The target is a KTSC domain-containing protein from Salibacter, possibly a single domain of it.

Target sequence: MRIIKTIPNENFTVTIFDMNEKYVVKLEGGSIEQSYKVSKDGFSGVEELEEMLDDEFYDNAIKEHIALHDNLKKSYGRLKKKSST

Starting antibody Fv, with the heavy chain (HC) and light chain (LC) each numbered sequentially: VH: EVQLVESGAEVKKPGASVKVSCKASGYTSTYYYIHWVRQAPGQRLEWMGWILADDGETKYSQKFQDRVTITRDTSASTAYMELSSLRSEDTAIYYCARGIPYFSSGYFPYTPLLISYWGQGTLVTVSS VL: QSALTQPASVSGSPGQSITISCTGTSSDVGDFYYVSWFQQHPGKAPKLMLYDVSKRASGVSSRFSGSKSGNTASLTISGLQAEDEADYYCSSDASGGKYVFGGGTKLTVL

Here is the predicted structure of the unmutated complex.
Amino acid sequence: MRIIKTIPNENFTVTIFDMNEKYVVKLEGGSIEQSYKVSKDGFSGVEELEEMLDDEFYDNAIKEHIALHDNLKKSYGRLKKKSST
Amino acid sequence: EVQLVESGAEVKKPGASVKVSCKASGYTSTYYYIHWVRQAPGQRLEWMGWILADDGETKYSQKFQDRVTITRDTSASTAYMELSSLRSEDTAIYYCARGIPYFSSGYFPYTPLLISYWGQGTLVTVSS
Amino acid sequence: QSALTQPASVSGSPGQSITISCTGTSSDVGDFYYVSWFQQHPGKAPKLMLYDVSKRASGVSSRFSGSKSGNTASLTISGLQAEDEADYYCSSDASGGKYVFGGGTKLTVL
């Protein structure tokens, strides 16, 4: 898996990878990573993939990342509550 | 680049209301917060509340919750703060500021907001 | 809302290091990493310097550093310069998503 590009973003570290027959888009922030694997067959090249990663995509990715973080933290909180009780 | 431009200075009488606007530009996403923070002459910063541009959810400081209303117009990329029942001690500069979620490695159940960009401030003078 | 306590003023000479404290409670500083620091020059809006206790905002000099011990967060400025003369505010995104600011510290560079 080879890095093609890093995309500037205020909320995430955004990296596009070349992985055999797929592109992989990774969004990293805090304890959570989102990874989107898409077939190269659906794109004329990486530039068309970047066009798909629009403002609405990133807004939704923020919402999903918050939810994933909350799930992890709530689960940790339940674990520590058992220990203290 | 993100810019926040506030409406012009206002002079009001006690008992009146004021509505300050904050127009965001250079950022096309709607998943951001607009905070309102005031500063009386020579005084500390006071947080008043925020609005999420995406869905209009608000949160208010307990000090201001009975007198402040924060709204937004998504199509204009503009947030508004209205403060009612003005008193002379409400004389201050009113700032808007953009908050965005950031993903701390802390273990608490909510995501904090990063305040990074500020408007130029709006002077509101309340005098009889 | 809990207030964050800062010293009213701090002074130093060019080239020195200074530290500004920000003391709260376990519920706003001690248990969280959501402390930010802002610089404000006269007549200007605040500028973000540090967030997440110790992370520098984009374009902020490495002369600015932050730390936390117990219920106290600290801003340290090394190699003091004339342009560092400003007011400095800490903030906490206290639990429940509500913000609180410190009272501010006036830094004088002699």

All structures and outcomes described here are computed, and none has been tested by experiment.

The first variant, HC Thr30→Asp, has an unfavorable predicted effect on binding. In the starting design, which is the initial running best, this CDR-H1 threonine hydrogen-bonds to the target's Asp59 through both backbone and side chain. Aspartate would put one negative charge beside another, a plausible cause, although the variant cannot be placed reliably on the target.

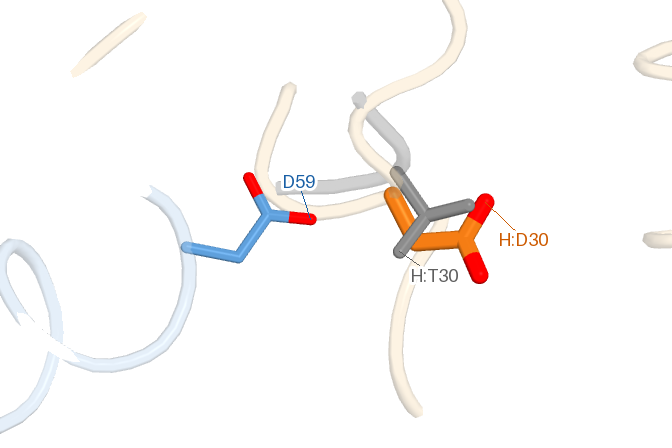
HC Thr30→Asp is superimposed on the earlier pose beside the target's Asp59, with the old side chain gray, the new one orange and the target blue. Only one of the repeated predictions is pictured each time, with dashes for its possible hydrogen bonds; a bond that most other predictions lack is treated as absent in the text.

In the model, HC Phe103→Gln + Ser104→Thr seems to hurt binding. HC Phe103, in CDR-H3, lies against the target's Asn11, Phe12, Gly29, His65, Ile66 and His69 and makes a backbone hydrogen bond with Gly30, whereas HC Ser104 only grazes Gly30. Polar glutamine probably replaces the ring poorly, but the pose is uncertain and the two edits cannot be separated.

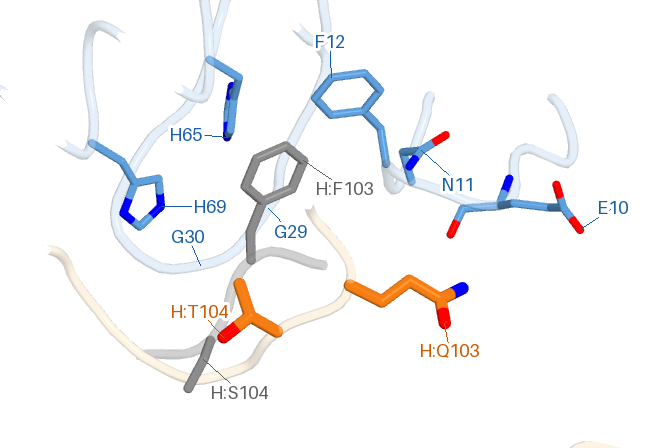
HC Phe103→Gln + Ser104→Thr is superimposed on the earlier pose near the target's Asn11, Phe12, Gly30 and His65.

The HC Tyr27→Phe + Phe103→Met change also seems to hurt predicted binding. HC Tyr27, which loses its hydroxyl, has only marginal contact with the target's Glu10 and Asn11. Methionine keeps position 103 hydrophobic but lacks a flat, rigid face, which may matter here. No dependable pose emerges to confirm this.

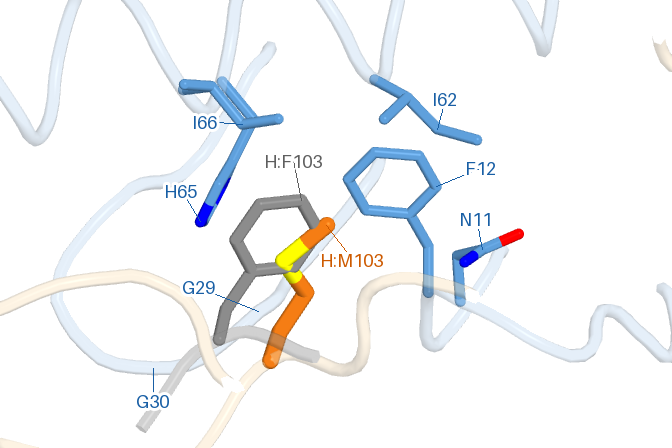
HC Phe103→Met is shown with the target's Asn11, Phe12, Ile62, His65 and Ile66.

Versus the running best, HC Arg98→Lys + Phe103→Met is predicted to bind worse. HC Arg98, in CDR-H3, forms a salt bridge with the target's Glu10; lysine retains the charge but has less reach. The new contacts are unresolved, and since methionine has already appeared in a weaker variant, lysine cannot be judged separately.

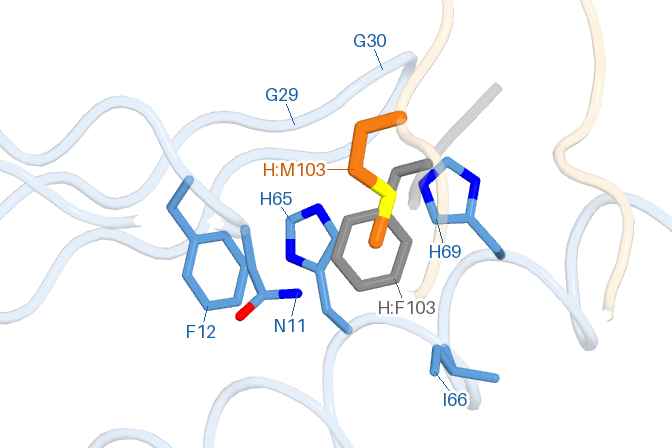
HC Phe103→Met is shown with the target's Asn11, Phe12, His65, Ile66 and His69.

For HC Tyr31→Asp + Ile100→Val, the computed effect on binding is unfavorable. HC Tyr31 rests on the target's helical residues Ile62, Lys63 and Ile66, and HC Ile100 rests on Glu10. Both edits remove nonpolar surface, and aspartate would suit the two isoleucines poorly even if it paired with Lys63. With no reliable pose, this remains an inference.

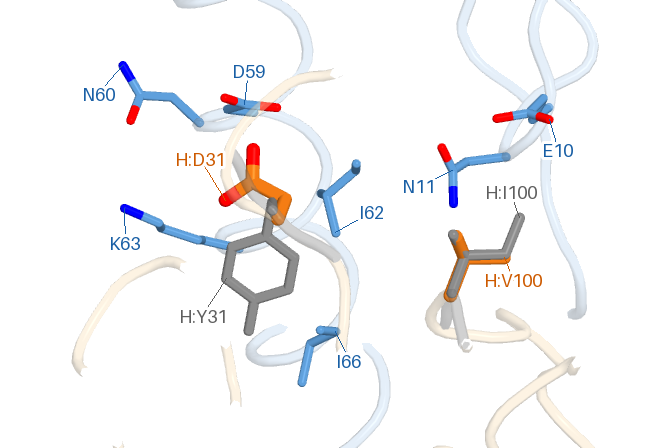
HC Tyr31→Asp + Ile100→Val is superimposed on the earlier pose near the target's Glu10, Ile62, Lys63 and Ile66.

As modelled, HC Tyr27→Asn + Phe103→Arg seems to hurt binding severely. Asparagine replaces a peripheral ring, while arginine brings a long, charged side chain to the site around the target's Phe12 and Ile66. The cost of burying that charge is a likely contributor, though the variant's placement is uncertain.

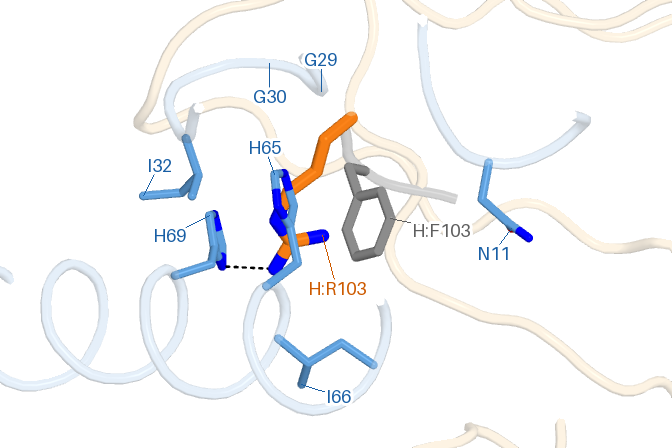
HC Phe103→Arg is shown with the target's Asn11, Gly29, His65, Ile66 and His69.

The single change HC Phe103→His seems to do great harm to predicted binding. The model again finds no convincing pose, but here the loss belongs to position 103 alone. Histidine is aromatic yet smaller and more polar, suggesting that the site between the target's Phe12 and Ile66 needs nonpolar surface as well as a ring.

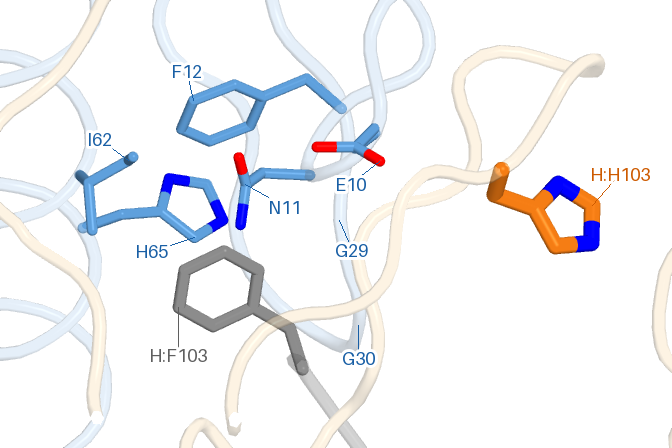
HC Phe103→His is superimposed on the earlier pose near the target's Asn11, Phe12, Ile62 and His65.

Compared with the running best, HC Ile100→Gln is expected to bind worse. The branched, nonpolar isoleucine lies against the target's Glu10 and may also brace CDR-H3. Glutamine could in principle hydrogen-bond to a glutamate, but the pose is too uncertain to show any such compensation.

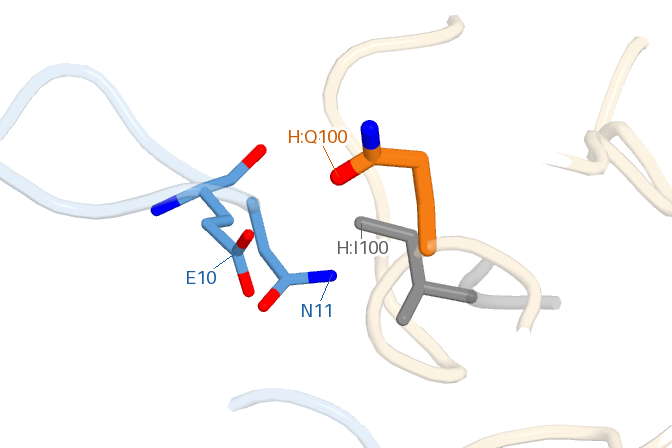
HC Ile100→Gln is superimposed on the earlier pose beside the target's Glu10 and Asn11.

HC Tyr31→Asn + Phe103→Trp has an unfavorable predicted effect on binding. Asparagine removes the ring covering the target's Ile62, Lys63 and Ile66, and tryptophan may be too bulky for the neighboring site. Either could be responsible, and the new contacts cannot be established.

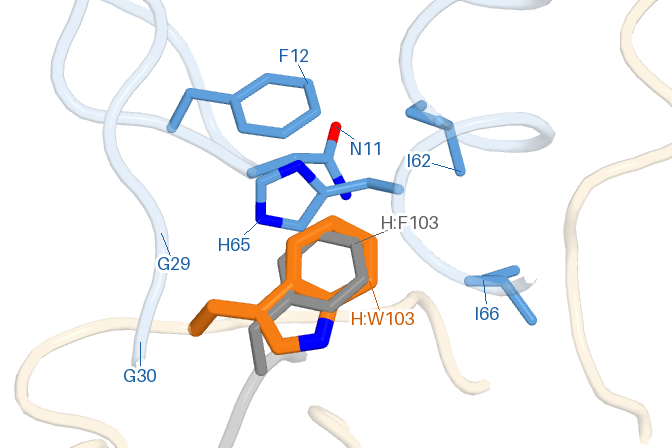
HC Phe103→Trp is shown with the target's Asn11, Phe12, Ile62, His65 and Ile66.

In the prediction, HC Ile100→Tyr + Phe103→Tyr seems to hurt binding. One edit puts a large ring where isoleucine meets the target's Glu10, and the other adds a hydroxyl to the closely surrounded ring at 103. Crowding or an unsatisfied hydroxyl could explain the result, but no trustworthy pose distinguishes them.

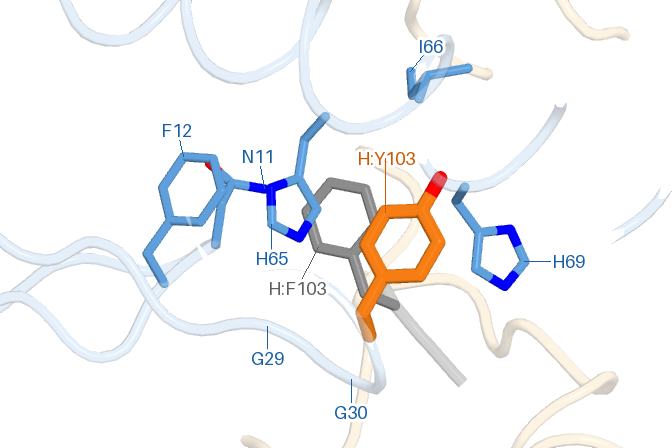
HC Phe103→Tyr is shown with the target's Asn11, Phe12, His65, Ile66 and His69.

The HC Thr111→Ile change seems to help predicted binding greatly, and the variant becomes the running best. This CDR-H3 threonine has no persistent contact with the target, whereas isoleucine packs against the target's His69. In addition, HC Pro109 gains a backbone hydrogen bond to His69, and HC Ser105 meets the target's Ser31. A larger nonpolar side chain that remains β-branched apparently helps seat the loop against the helix.

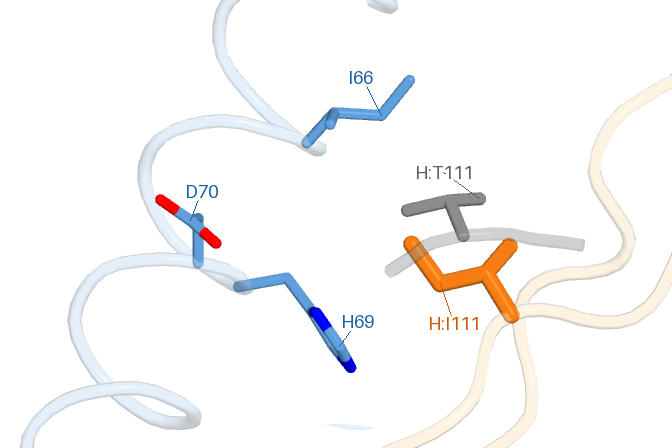
HC Thr111→Ile is shown with the target's Ile66, His69 and Asp70.

Versus the running best, HC Pro109→Thr is predicted to bind about equally well, and it is not retained. Proline contacts the target's Lys73 and hydrogen-bonds to His69 through its backbone; threonine instead lies against Tyr76. The backbones of HC Tyr107 and Phe108 take over the bonding to His69, and HC Ile111 reaches Ile66, while HC Ser105 leaves Ser31 and HC Phe108 leaves Lys73. These gains and losses appear to cancel.

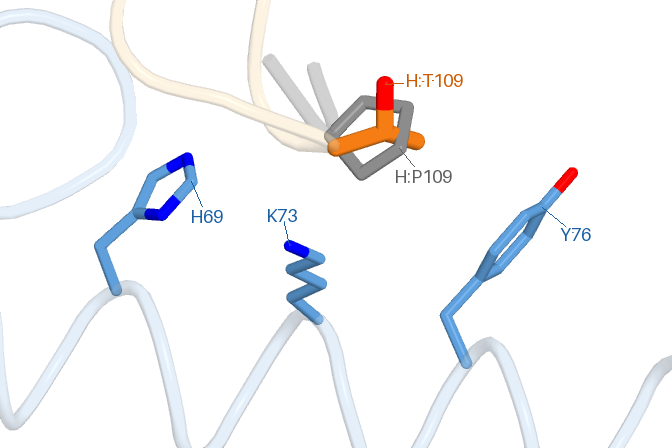
HC Pro109→Thr is shown with the target's His69, Lys73 and Tyr76.

For HC Thr30→Val + Tyr110→Arg, the computed effect on binding is strongly unfavorable. Valine preserves the backbone hydrogen bond to the target's Asp59 but has no hydroxyl for the second bond. Arginine, like the tyrosine before it, only brushes His69, and it may be repelled by the nearby Lys73. HC Ser105 also loses the target's Gly30 and Ser31, and added packing on Ile62 and Ile66 does not compensate. Neither edit's share is known.

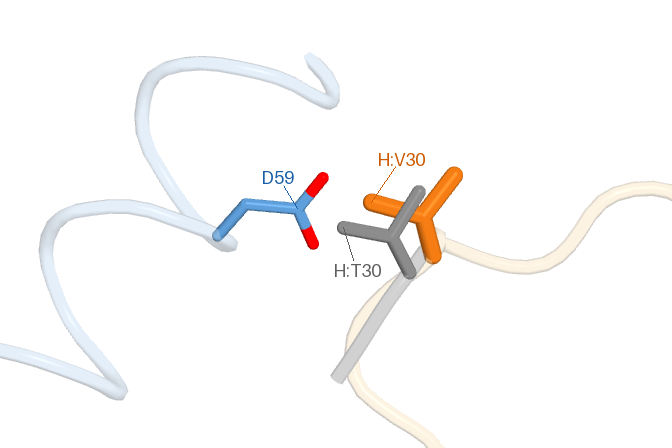
HC Thr30→Val is shown beside the target's Asp59.

As computed, HC Phe108→Thr + Ile111→Arg seems to hurt binding badly. HC Phe108 covers the target's Leu72, Lys73 and Tyr76, a surface with which the small threonine makes no lasting contact. Arginine at 111 lies against Ile66 instead of His69, and the HC Pro109 bond to His69 disappears. The loss of two hydrophobic side chains presumably outweighs new contacts from HC Gly106 to Ser31 and from HC Tyr107 to Tyr76.

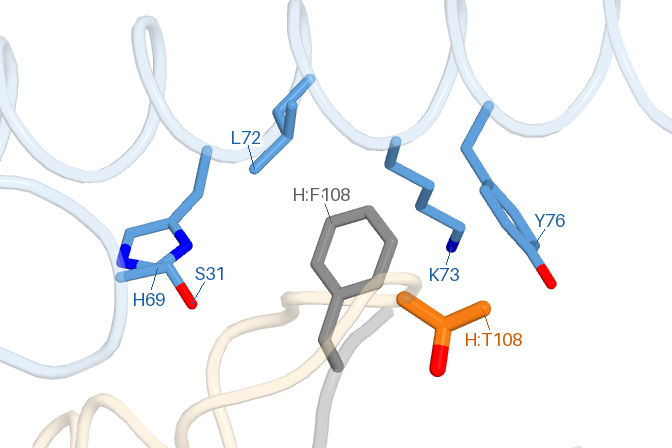
HC Phe108→Thr is shown with the target's His69, Leu72, Lys73 and Tyr76.

The HC Ser29→Gly + Asp54→Tyr change seems to help predicted binding, and both edits join Ile111 in the running best. Glycine gives up the serine's hydrogen bond to the target's Asp59. In CDR-H2, tyrosine exchanges a salt bridge with the target's Lys63 for packing on Asp59 and Lys63 and a hydrogen bond to Asn60. HC Tyr31 gains a backbone bond to Asp59 and HC Ile111 reaches Ile66, although HC Ser105 loses its packing on Ser31. Broader coverage of the helix may be worth more than an exposed ion pair, but the credit belongs to the two edits together.

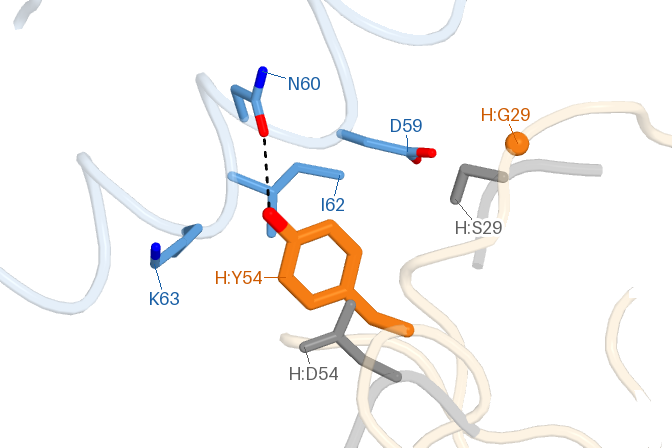
HC Ser29→Gly + Asp54→Tyr is shown with the target's Asp59, Asn60, Ile62 and Lys63.

Against the running best, HC Phe103→Asn + Phe108→Tyr is predicted to bind far worse. The binder shifts position: Asn103 retains none of the phenylalanine's packing and only grazes the target's Asn9, while residue 108 moves from Leu72 and Tyr76 to Asn11. HC Tyr27 gains a hydrogen bond to Asn11, but HC Pro109 leaves Lys73. The shift is consistent with HC Phe103 anchoring the loop, although the added hydroxyl at 108 may contribute.

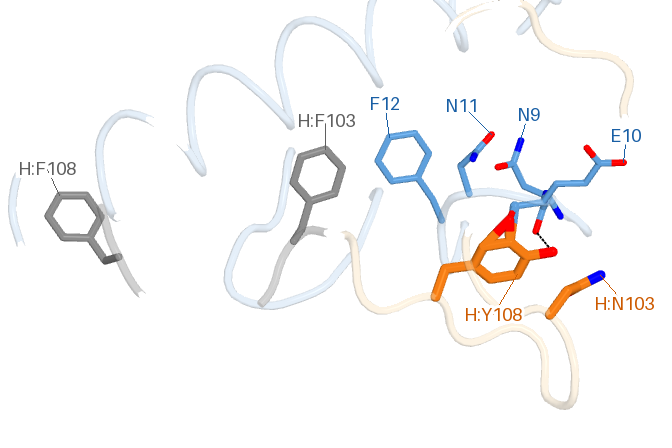
HC Phe103→Asn + Phe108→Tyr is shown near the target's Asn9, Glu10, Asn11 and Phe12, with the earlier binder superimposed on the new pose.

HC Ser105→Gln has an essentially neutral predicted effect on binding and is not carried forward. Serine lightly touches the target's loop residues Gly30 and Ser31, and the longer glutamine packs against Gly30. No hydrogen bond is gained, which suggests that this side chain matters little.

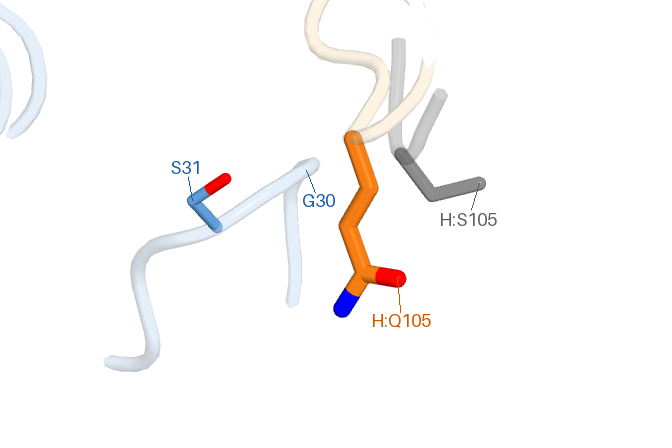
HC Ser105→Gln is shown beside the target's Gly30 and Ser31.

In the model, HC Pro109→Thr + Tyr110→Glu seems to help binding, and the variant becomes the running best. Threonine keeps the backbone bond to the target's His69 but gives up proline's packing on Lys73. Glutamate replaces a glancing contact with His69 by a salt bridge to Lys73, despite lying close to the like-charged Asp70. The loop also adjusts: HC Ser104 and Ser105 form backbone hydrogen bonds with the target's Ser31 as the HC Phe103 bond to Gly30 is lost, and HC Tyr107 takes over Leu72 from HC Phe108. Because Thr109 alone is neutral in an earlier background, the salt bridge is the likelier source of the gain, though glutamate is never tested alone.

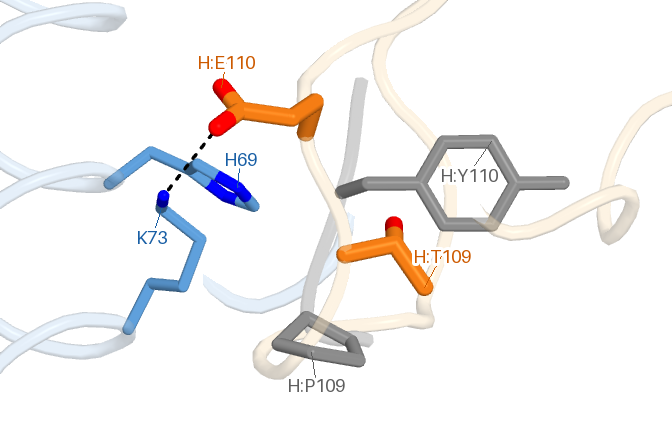
HC Pro109→Thr + Tyr110→Glu is shown with the target's His69 and Lys73.

This variant is the best overall, with a confidently modelled interface and far better predicted binding than the starting design. It carries HC Ser29→Gly + Asp54→Tyr + Pro109→Thr + Tyr110→Glu + Thr111→Ile, and the LC is unchanged.

Final sequence: VH: EVQLVESGAEVKKPGASVKVSCKASGYTGTYYYIHWVRQAPGQRLEWMGWILAYDGETKYSQKFQDRVTITRDTSASTAYMELSSLRSEDTAIYYCARGIPYFSSGYFTEIPLLISYWGQGTLVTVSS VL: QSALTQPASVSGSPGQSITISCTGTSSDVGDFYYVSWFQQHPGKAPKLMLYDVSKRASGVSSRFSGSKSGNTASLTISGLQAEDEADYYCSSDASGGKYVFGGGTKLTVL

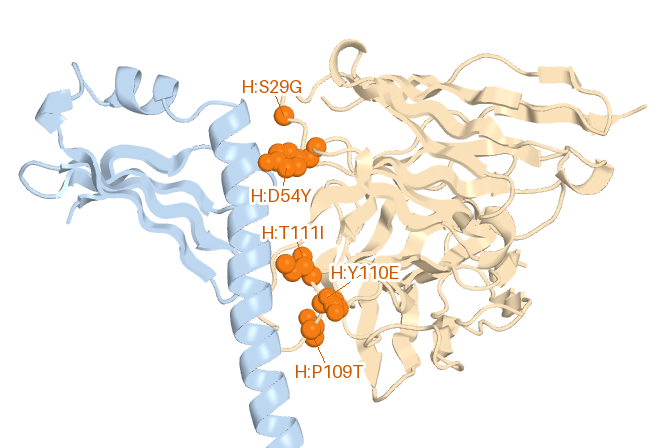
The final complex is shown with the target pale blue, the binder pale orange and the side chains that differ from the start as orange spheres.

The predictions favor a binder that covers the target's helical surface from Asp55 to Tyr76 while engaging the loops around Asn11 and Ser31. The central requirement appears to be phenylalanine at HC 103, against the target's Phe12, Ile62, His65 and Ile66; every variant replacing it fares worse, although only histidine is tested alone. Isoleucine at HC 111, on Ile66 and His69, gives the clearest single gain, and isoleucine is also preferred at HC 100, beside Glu10. The best design adds aromatic rings along the helix, with HC Tyr31 and Tyr54 around Lys63 and HC Tyr107 and Phe108 at Tyr76.

Around this packing, the model favors complementary polar groups: threonine hydroxyls at HC 28 and 30 for the target's Asp55 and Asp59, arginine at HC 98 for Glu10, and glutamate at HC 110 for Lys73. HC 105 and 109 are more tolerant and hydrogen-bond through their backbones. The predictions argue against an acid at HC 30 and against polar replacements at HC 100 or 103. On the weaker evidence of paired edits, they also discourage small polar residues at HC 31 or 108 and arginine at HC 110 or 111.